A methionine on a loop of the target, flanked by a proline and close to a phenylalanine, offers a binder a distinctly greasy foothold. The target is a Paenibacillus protein containing a transcription elongation factor GreA/GreB C-terminal domain, and the binder is a helical miniprotein of 92 residues.

Target sequence: MSHSKQEKADRGAYHLQLLRLREEKLLFLNAHFPEYDNKRANADKMLDAYTDALDELLRSGEEPQNVVLIGSSVTVTYTEENMTDTFVIVFPDEADPEQNRISFLSPIAEKLLLRTWGDVIPVETPMDVFHVRIDRITVPVTA

Starting binder: MSKELEEAIEKLVDVVIEIRKKMAEKEEAFKELFKGGYEKAREKIREILRDLSDDPKKVRRFVNRELLKGGDVIKEKAIEALKEFEEVKKKS

Folding the sequences together gives this model.
């Protein structure tokens, strides 16, 4: 009962997310990637791929917790350090470093979106390359 | 710890705070962080950096993880502050 109601509510929220992304993609790109460069092009492609994948997931009935989506709580391990971190991927206006809520446009979120648990992903930074393993994906309970 | 090391750590604290400010996007969100816990946030970051300070690789990795979450808008400042910290540790 409660599980089924939560699943319906979650899918409804993802339908709204799909609509928002399609309507606001250009605004997001202009606000965060104002220069027409490789970073913007990569973000543009990532958002298109994400939107298409979300649409397919909603049509197929696949469980949202199988992949990393905007709204997911994700637990990762930085494998070189054996250090874990748990954060929620959110829209940019909901980002909050104190609560570990990170924008879906952040470098780490860009690499993690649409990945599944168990994946090990190389993530480049200006000074280093990390490997990040996805240990857990959950959908936060809405208040 | 030496005065040089303390100064290098404070520059790293400033960098991490700036990354988190940009992560929050809105000035109002940053003002709320300031009113509710700016000094607390700085002290937490300082404590982390002091705990890691014996291993420059761990300090670098910590700052890089912050850049991964907040975006690399100030990566040049982060690189410079890390280089300065690493030079201080190299001399000791």
């Amino acid at each position: 009962m409660s599980h089924s109601k939560q699943e319906k509510a979650d899918r409804g929220a993802y339908h709204l997310q799909l609509l928002r992304l399609r309507e606001e993609k250009l605004l997001f790109l202009n606000a965060h990637f104002p220069e027409y460069d490789n970073k913007r092009a990569n973000a543009d492609k990532m958002l298109d791929a994400y939107t298409d994948a979300l649409d397919e997931l909603l049509r197929s009935g696949e469980e949202p917790q199988n992949v990393v989506l905007i709204g997911s709580s994700v637990t990762v391990t930085y494998t070189e350090e054996n250090m874990t971190d748990t954060f929620v991927i959110v829209f940019p206006d909901e980002a909050d470093p104190e609560q570990n809520r990170i924008s879906f446009l952040s470098p780490i979120a860009e690499k993690l979106l649409l990945r599944t648990w168990g994946d090990v992903i190389p993530v480049e930074t200006p000074m280093d390359v990390f490997h990040v393993r996805i240990d857990r994906i959950t959908v936060p309970v809405t208040a | 710890m030496s005065k040089e090391l303390e100064e290098a750590i404070e520059k790293l604290v400033d960098v991490v705070i700036e990354i988190r400010k940009k992560m929050a996007e809105k000035e109002e969100a940053f003002k709320e962080l300031f009113k509710g816990g700016y000094e607390k946030a700085r002290e937490k970051i300082r404590e982390i950096l002091r705990d890691l300070s014996d291993d420059p690789k761990k300090v670098r990795r910590f700052v890089n993880r912050e850049l991964l979450k907040g975006g690399d808008v100030i990566k040049e400042k982060a690189i410079e502050a890390l280089k300065e910290f690493e030079e201080v540790k190299k001399k000791s």

At the start, the binder's fourth helix lies against that methionine, M127, and the target's strand residues V123, T125 and F130. Its first helix and the following loop meet the target around P92, D93 and P97. Every structure here is a computed model, and every binding outcome is a prediction drawn from such models, with nothing measured. Each round edits the best design so far and is judged against it.

## Round 1: N64L

The binder's N64, in helix 4, hydrogen-bonds to the target's T125 and rests against T125, M127 and F130. The N64L variant is thought to leave the binder better able to bind the target. Leucine gives up the hydrogen bond but keeps the same neighbors, and the binder's R60 gains a hydrogen bond to the M127 backbone. These largely nonpolar surroundings probably suit leucine better than an amide. The edit is kept.

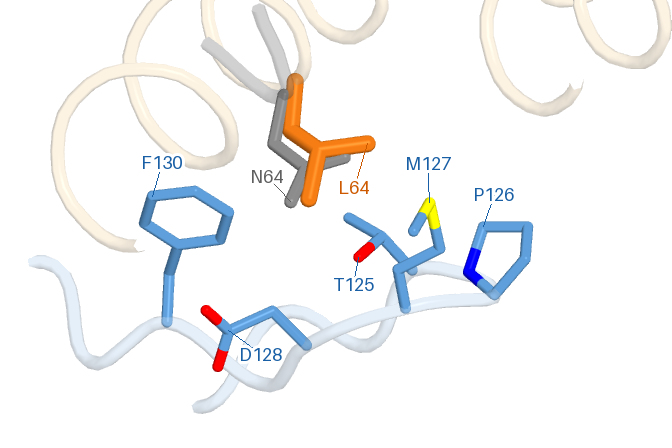
N64L is shown beside the target's T125, M127 and F130, with the old side chain gray, the new one orange and target residues blue. Throughout, dashed lines are the polar contacts of just the one model drawn; the description keeps to bonds found in a majority of the models.

## Round 2: K26Q/V88A

The binder's K26, in the loop after helix 1, leans on the target's D93, while V88 in helix 5 makes no lasting contact. The variant's predicted affinity sinks below that of the best design so far. Q26 only grazes D93, and A88 stays clear of the target. Removing a positive charge beside an aspartate may be the cost, though this pair cannot separate the edits. Both are dropped.

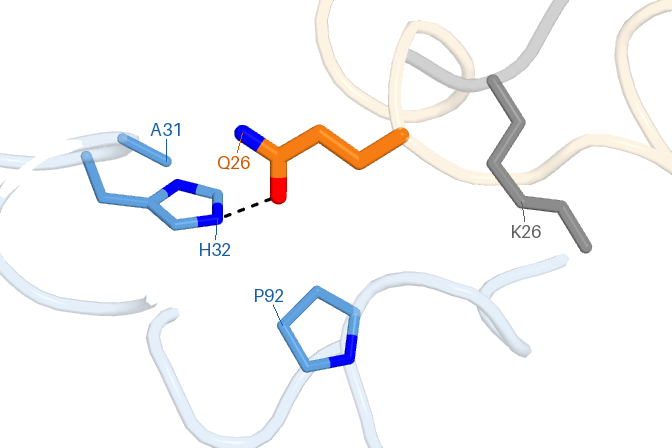
K26Q is shown near the target's A31, H32 and P92, with the old binder overlaid on the new pose.

## Round 3: E27S/F34Y

Neither E27, in the same binder loop, nor F34, in helix 2, steadily touches the target. With E27S/F34Y, the best design so far is expected to be outperformed as a binder. S27 hydrogen-bonds to the backbone of the target's D93, and Y34 touches and hydrogen-bonds to E98. The binder's F30 also reaches P97, while K26 leaves D93. Both new hydroxyls find partners and a negative charge leaves an acidic neighborhood, so either edit could be responsible. Both are kept.

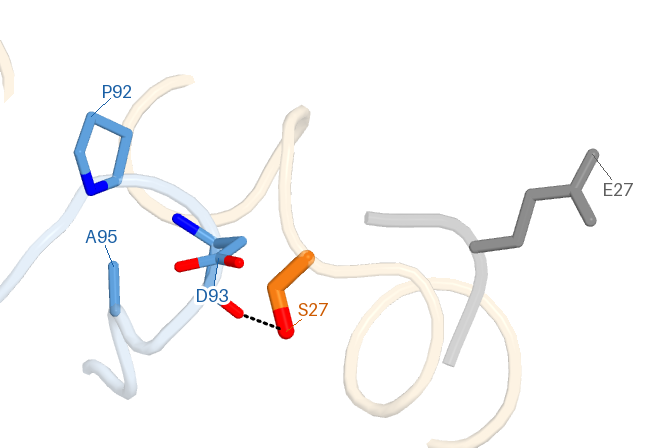
E27S is shown near the target's P92, D93 and A95, with the old binder overlaid on the new pose.

## Round 4: L68F

The binder's L68, in helix 4, nestles against the target's V123, T125 and F130, and its backbone hydrogen-bonds to that of I108. The predicted call on L68F is that it greatly reduces binding. The ring keeps V123, T125 and the backbone bond and reaches P107, but loses F130. The binder's R61 and L64 also lose F130, and L64 loses M127. Phenylalanine seems too bulky here, disturbing its neighbors' fit. L68 stays.

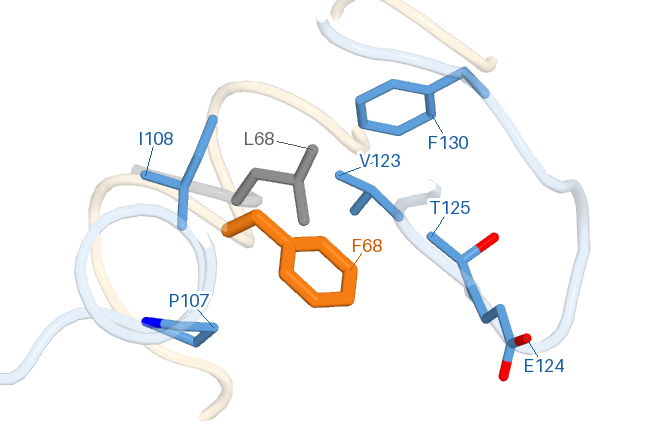
L68F is shown among the target's P107, I108, V123, T125 and F130.

## Round 5: L67A/L68F

The same L68 edit now comes with a change at the binder's L67, which only brushes the target's P107. Due to L67A/L68F, the modeled interaction is undermined. A67 has no steady contact, F68 sits as before, and L64 again loses M127 and F130. The setback is milder than with L68F alone, so the smaller neighbor may relieve some crowding. Neither edit is kept.

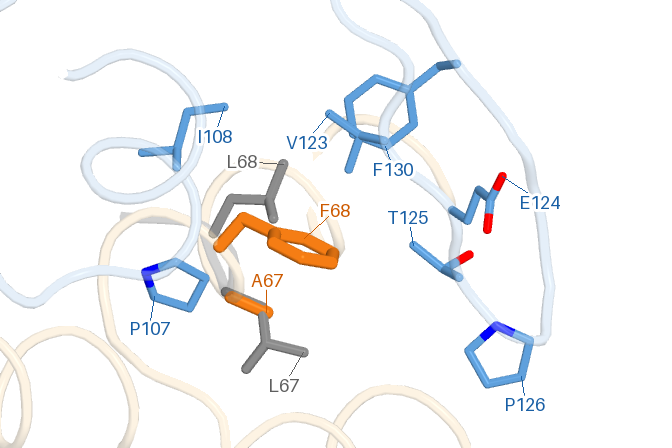
L67A/L68F is shown with the target's P107, I108, V123, T125 and F130.

## Round 6: R61N/G70V

In helix 4, the binder's R61 forms salt bridges with the target's E80 and D128 and lies against E81 and F130, while G70 has no steady partner. In the prediction, R61N/G70V behaves about like the best design so far. N61 retains E81 and F130 without the salt bridges, and V70 skims S106 and P107. Exposed salt bridges often add little because water competes for the charges, which may apply here. The pair is not carried forward.

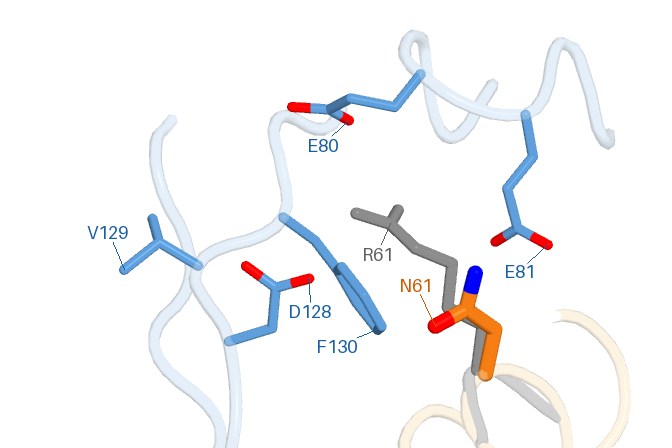
R61N is shown beside the target's E80, E81, D128 and F130.

## Round 7: F30V/E86D

The binder's F30, in helix 2, covers the target's D96 and P97, and E86 in helix 5 just reaches M127. This variant is thought to leave the binder about as able to bind as before. V30 keeps only D96, D86 loses touch, and the binder's R60 gains a salt bridge with D128. The lost contacts appear minor or compensated. Neither edit is kept.

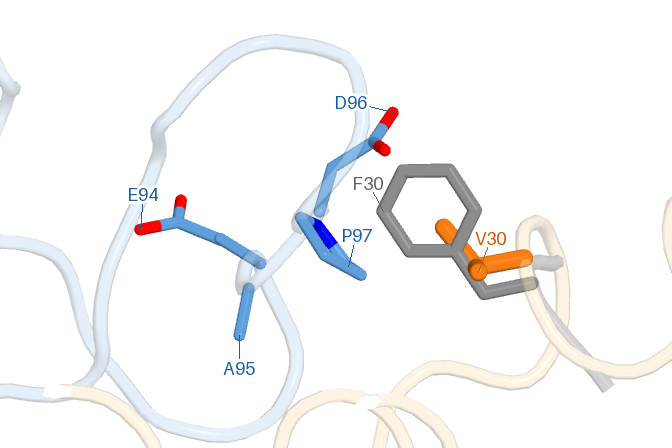
F30V is shown beside the target's D96 and P97.

## Round 8: F30L/K69A

F30, over D96 and P97, now changes together with K69 in helix 4. This lysine forms a salt bridge with the target's D85, hydrogen-bonds to N100 and touches I102. Predicted affinity stays roughly level with the best design so far. L30 keeps P97, while A69 loses the polar links and only grazes I102, S106 and I108. New contacts elsewhere, including the binder's K58 with the target's M83, may offset the loss. The pair is set aside.

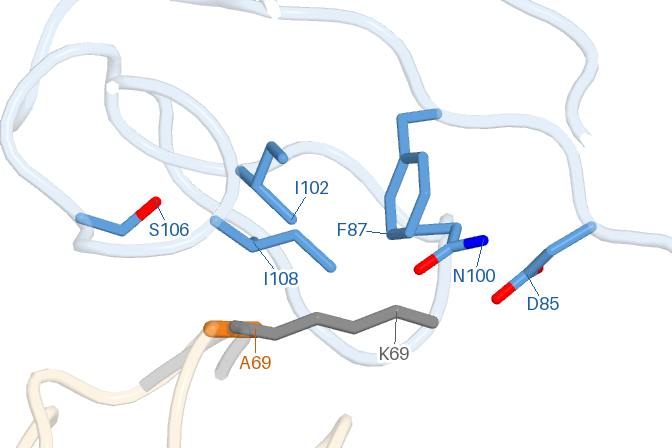
K69A is shown with the target's D85, N100, I102, S106 and I108.

## Round 9: F30M

Here the binder's F30, against the target's D96 and P97, changes alone. With F30M, the best design so far is expected to be matched as a binder. Methionine holds D96 but not P97. Together with the valine and leucine variants, this suggests that position 30 accepts various nonpolar side chains. F30 stays.

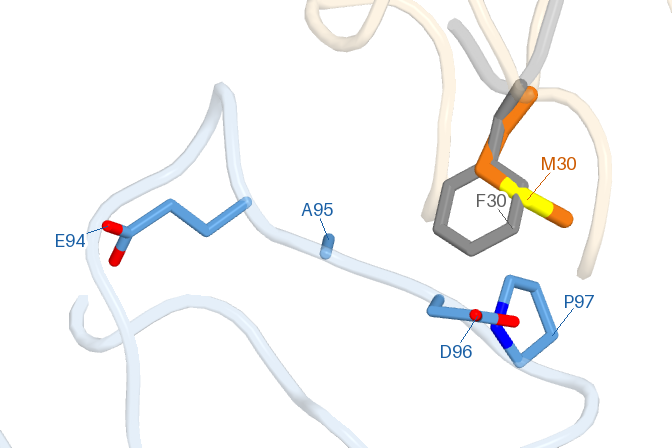
F30M is shown beside the target's D96 and P97.

## Round 10: K75L/E86H

In helix 5, the binder's K75 rests on the target's P126, and E86 lightly touches M127. The predicted call on K75L/E86H is that it reduces binding. L75 still meets P126, while H86 has no steady partner. The contacts do not explain the decline, especially as losing the touch at 86 was tolerated in round 7. Both edits are dropped.

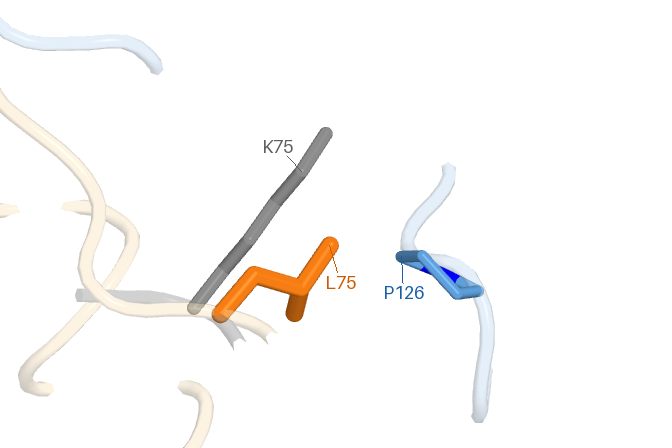
K75L is shown beside the target's P126.

## Round 11: A41L/R65N

The binder's A41, in helix 3, grazes the target's E98. R65, in helix 4, stretches across the target's Y78, M83 and F130 and forms a salt bridge with E81. Due to A41L/R65N, the modeled interaction is weakened. L41 still only grazes E98, and N65 keeps just Y78, now with a hydrogen bond. The binder's L64 loses F130 and L68 loses V123. Arginine's long reach may help seat this helix, although A41L could share the blame. Neither is kept.

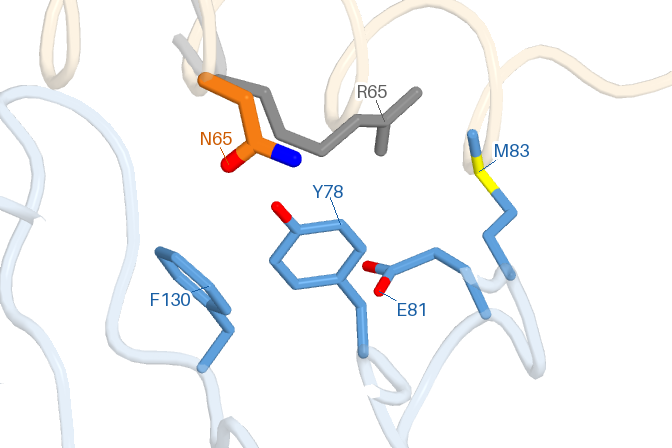
R65N is shown with the target's Y78, E81, M83 and F130.

## Round 12: G71A/D72I

The binder's G71 and D72, in the loop after helix 4, both make glancing contact with the target's P107. In the prediction, G71A/D72I behaves as a severely compromised binder. I72 settles against P107, but A71 loses touch and the binder's L64 loses M127. Glycine and aspartate both suit tight turns, so replacing them may distort the loop. Both edits are dropped.

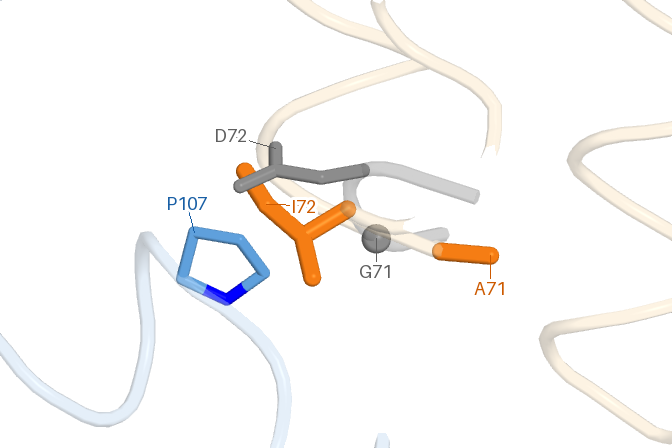
G71A/D72I is shown beside the target's P107.

## Round 13: V88A

The binder's V88, which makes no lasting contact with the target, now changes alone. V88A is thought to leave the binder just about as able to bind. Alanine is equally out of reach. This points to K26Q as the likelier cost in round 2, though the binder has changed since then. V88 stays.

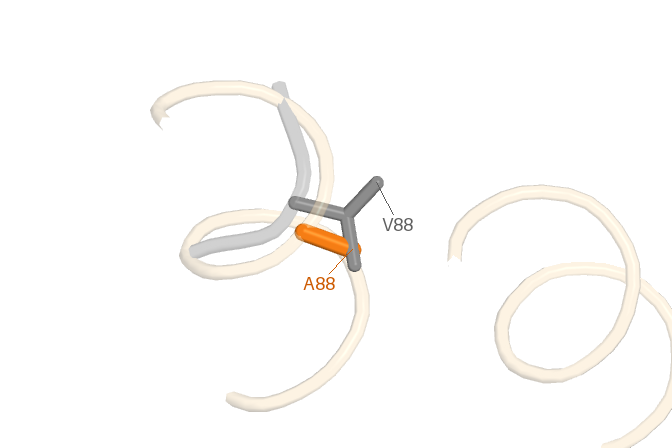
V88A is shown with no target residue close enough to be drawn.

## Round 14: K26Q/R61N

The binder's K26 now lies against the target's H32 and P92, while R61 still bridges to E80 and D128 and touches E81 and F130. Predicted affinity rises above that of the best design so far. Q26 hydrogen-bonds to the backbone of the target's F28 and contacts A31 and P92, and N61 retains E81 and F130. The binder's K22 and E25 gain hydrogen bonds with H32.

Neither edit is isolated, and both appeared earlier in pairs that brought no gain. Position 26 has different neighbors than in round 2, which may be why glutamine now finds a partner. Both edits are kept.

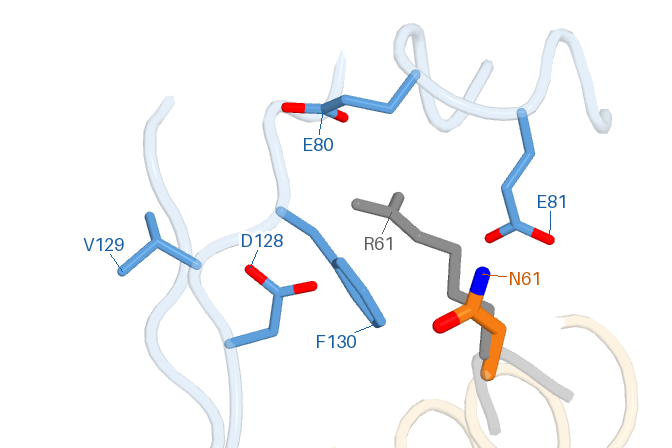
R61N is shown with the target's E80, E81, D128 and F130.

## Round 15: S27E/K69Y

The binder's S27 touches the target's D93 and hydrogen-bonds to the A95 backbone, while K69 engages D85, N100 and I102. With S27E/K69Y, the best design so far is expected to remain much the better binder. The variant cannot be placed reliably on the target, so its contacts are unknown. Glutamate may repel D93, and tyrosine may not fit the lysine's space. Both edits are dropped.

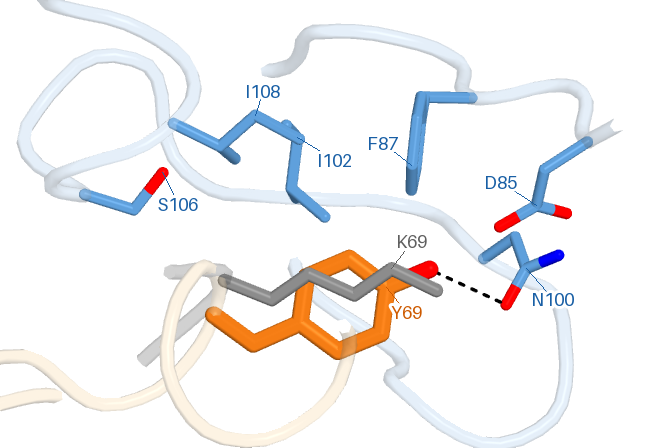
K69Y is shown with the target's D85, N100, I102 and I108.

## Round 16: L67R/K69F

The binder's L67 now rests on the target's P126, and K69 holds D85, N100 and I102. The predicted call on L67R/K69F is that it sharply reduces binding. Again the model finds no trustworthy arrangement. Since alanine at 69 was tolerated, ring bulk is a likelier problem than lost charge, but both aromatic edits came with a second change. Neither edit is kept.

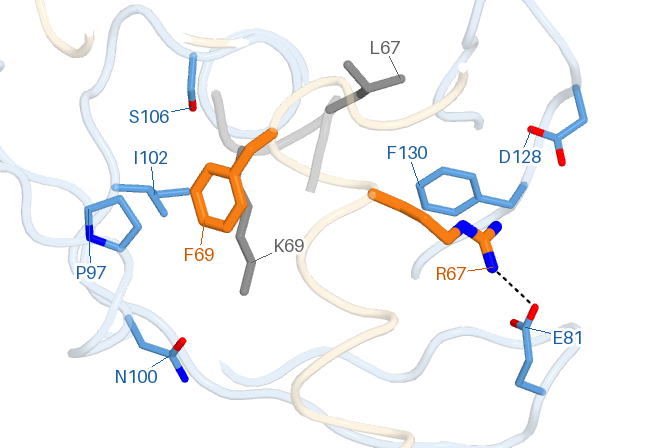
L67R/K69F is shown with the target's N100, I102, S106 and F130.

## Round 17: S27V/L64I

The binder's S27 touches the target's D93 and bonds to the A95 backbone, and L64 sits against T125, M127 and F130. Due to S27V/L64I, the modeled interaction is badly undermined. V27 touches D93 and A95 without the hydrogen bond, and the binder's K22 and E25 lose H32. I64 keeps leucine's neighbors, though its branching near the backbone may suit the helix less well. The loosened loop is the more visible change, but either edit could be responsible. Both are dropped.

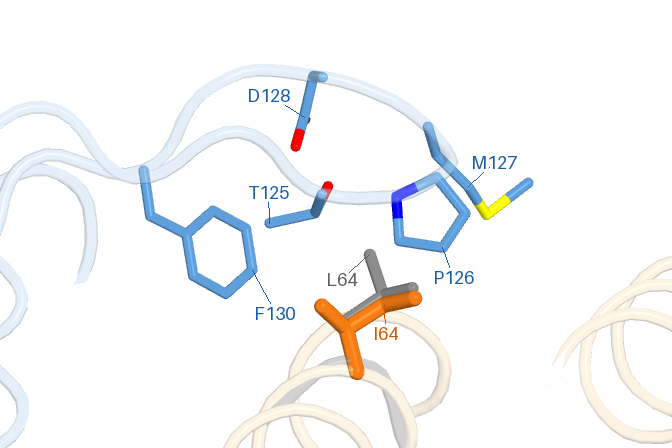
L64I is shown beside the target's T125, M127 and F130.

## The resulting binder

The overall best is the round 14 design, carrying K26Q/E27S/F34Y/R61N/N64L. It is predicted to bind far better than the start, with a confidently modeled interface.

Final binder: MSKELEEAIEKLVDVVIEIRKKMAEQSEAFKELYKGGYEKAREKIREILRDLSDDPKKVRNFVLRELLKGGDVIKEKAIEALKEFEEVKKKS

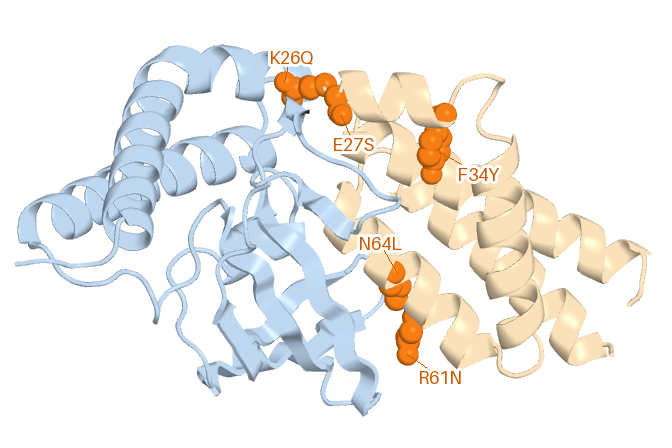
The whole final complex is shown with the target pale blue, the binder pale orange and side chains that differ from the start as orange spheres.

## What this target wants

The predictions favor leucines at binder positions 64 and 68, covering the target's V123, T125, M127 and F130. N64L is the only gain traced to a single edit. Around this core, the binder's R60, L67, K75 and I79 meet P126 or M127. The favored design keeps a long arginine at 65 and a lysine at 69, although the lysine's polar links appear dispensable, as do the salt bridges at 61.

At the second patch, the predictions favor neutral polar side chains, Q26 and S27, that hydrogen-bond to the target's backbone at F28 and A95. Position 30, beside the target's D96 and P97, tolerates several nonpolar residues. Y34 is retained, but its contact with E98 is absent from the final model, so its role is uncertain.

The clearest thing to avoid is phenylalanine at 68. On the evidence of paired edits, the predictions also disfavor aromatic rings at 69, glutamate or valine at 27, isoleucine at 64, asparagine at 65, the K75L/E86H combination, and replacing the G71 and D72 turn.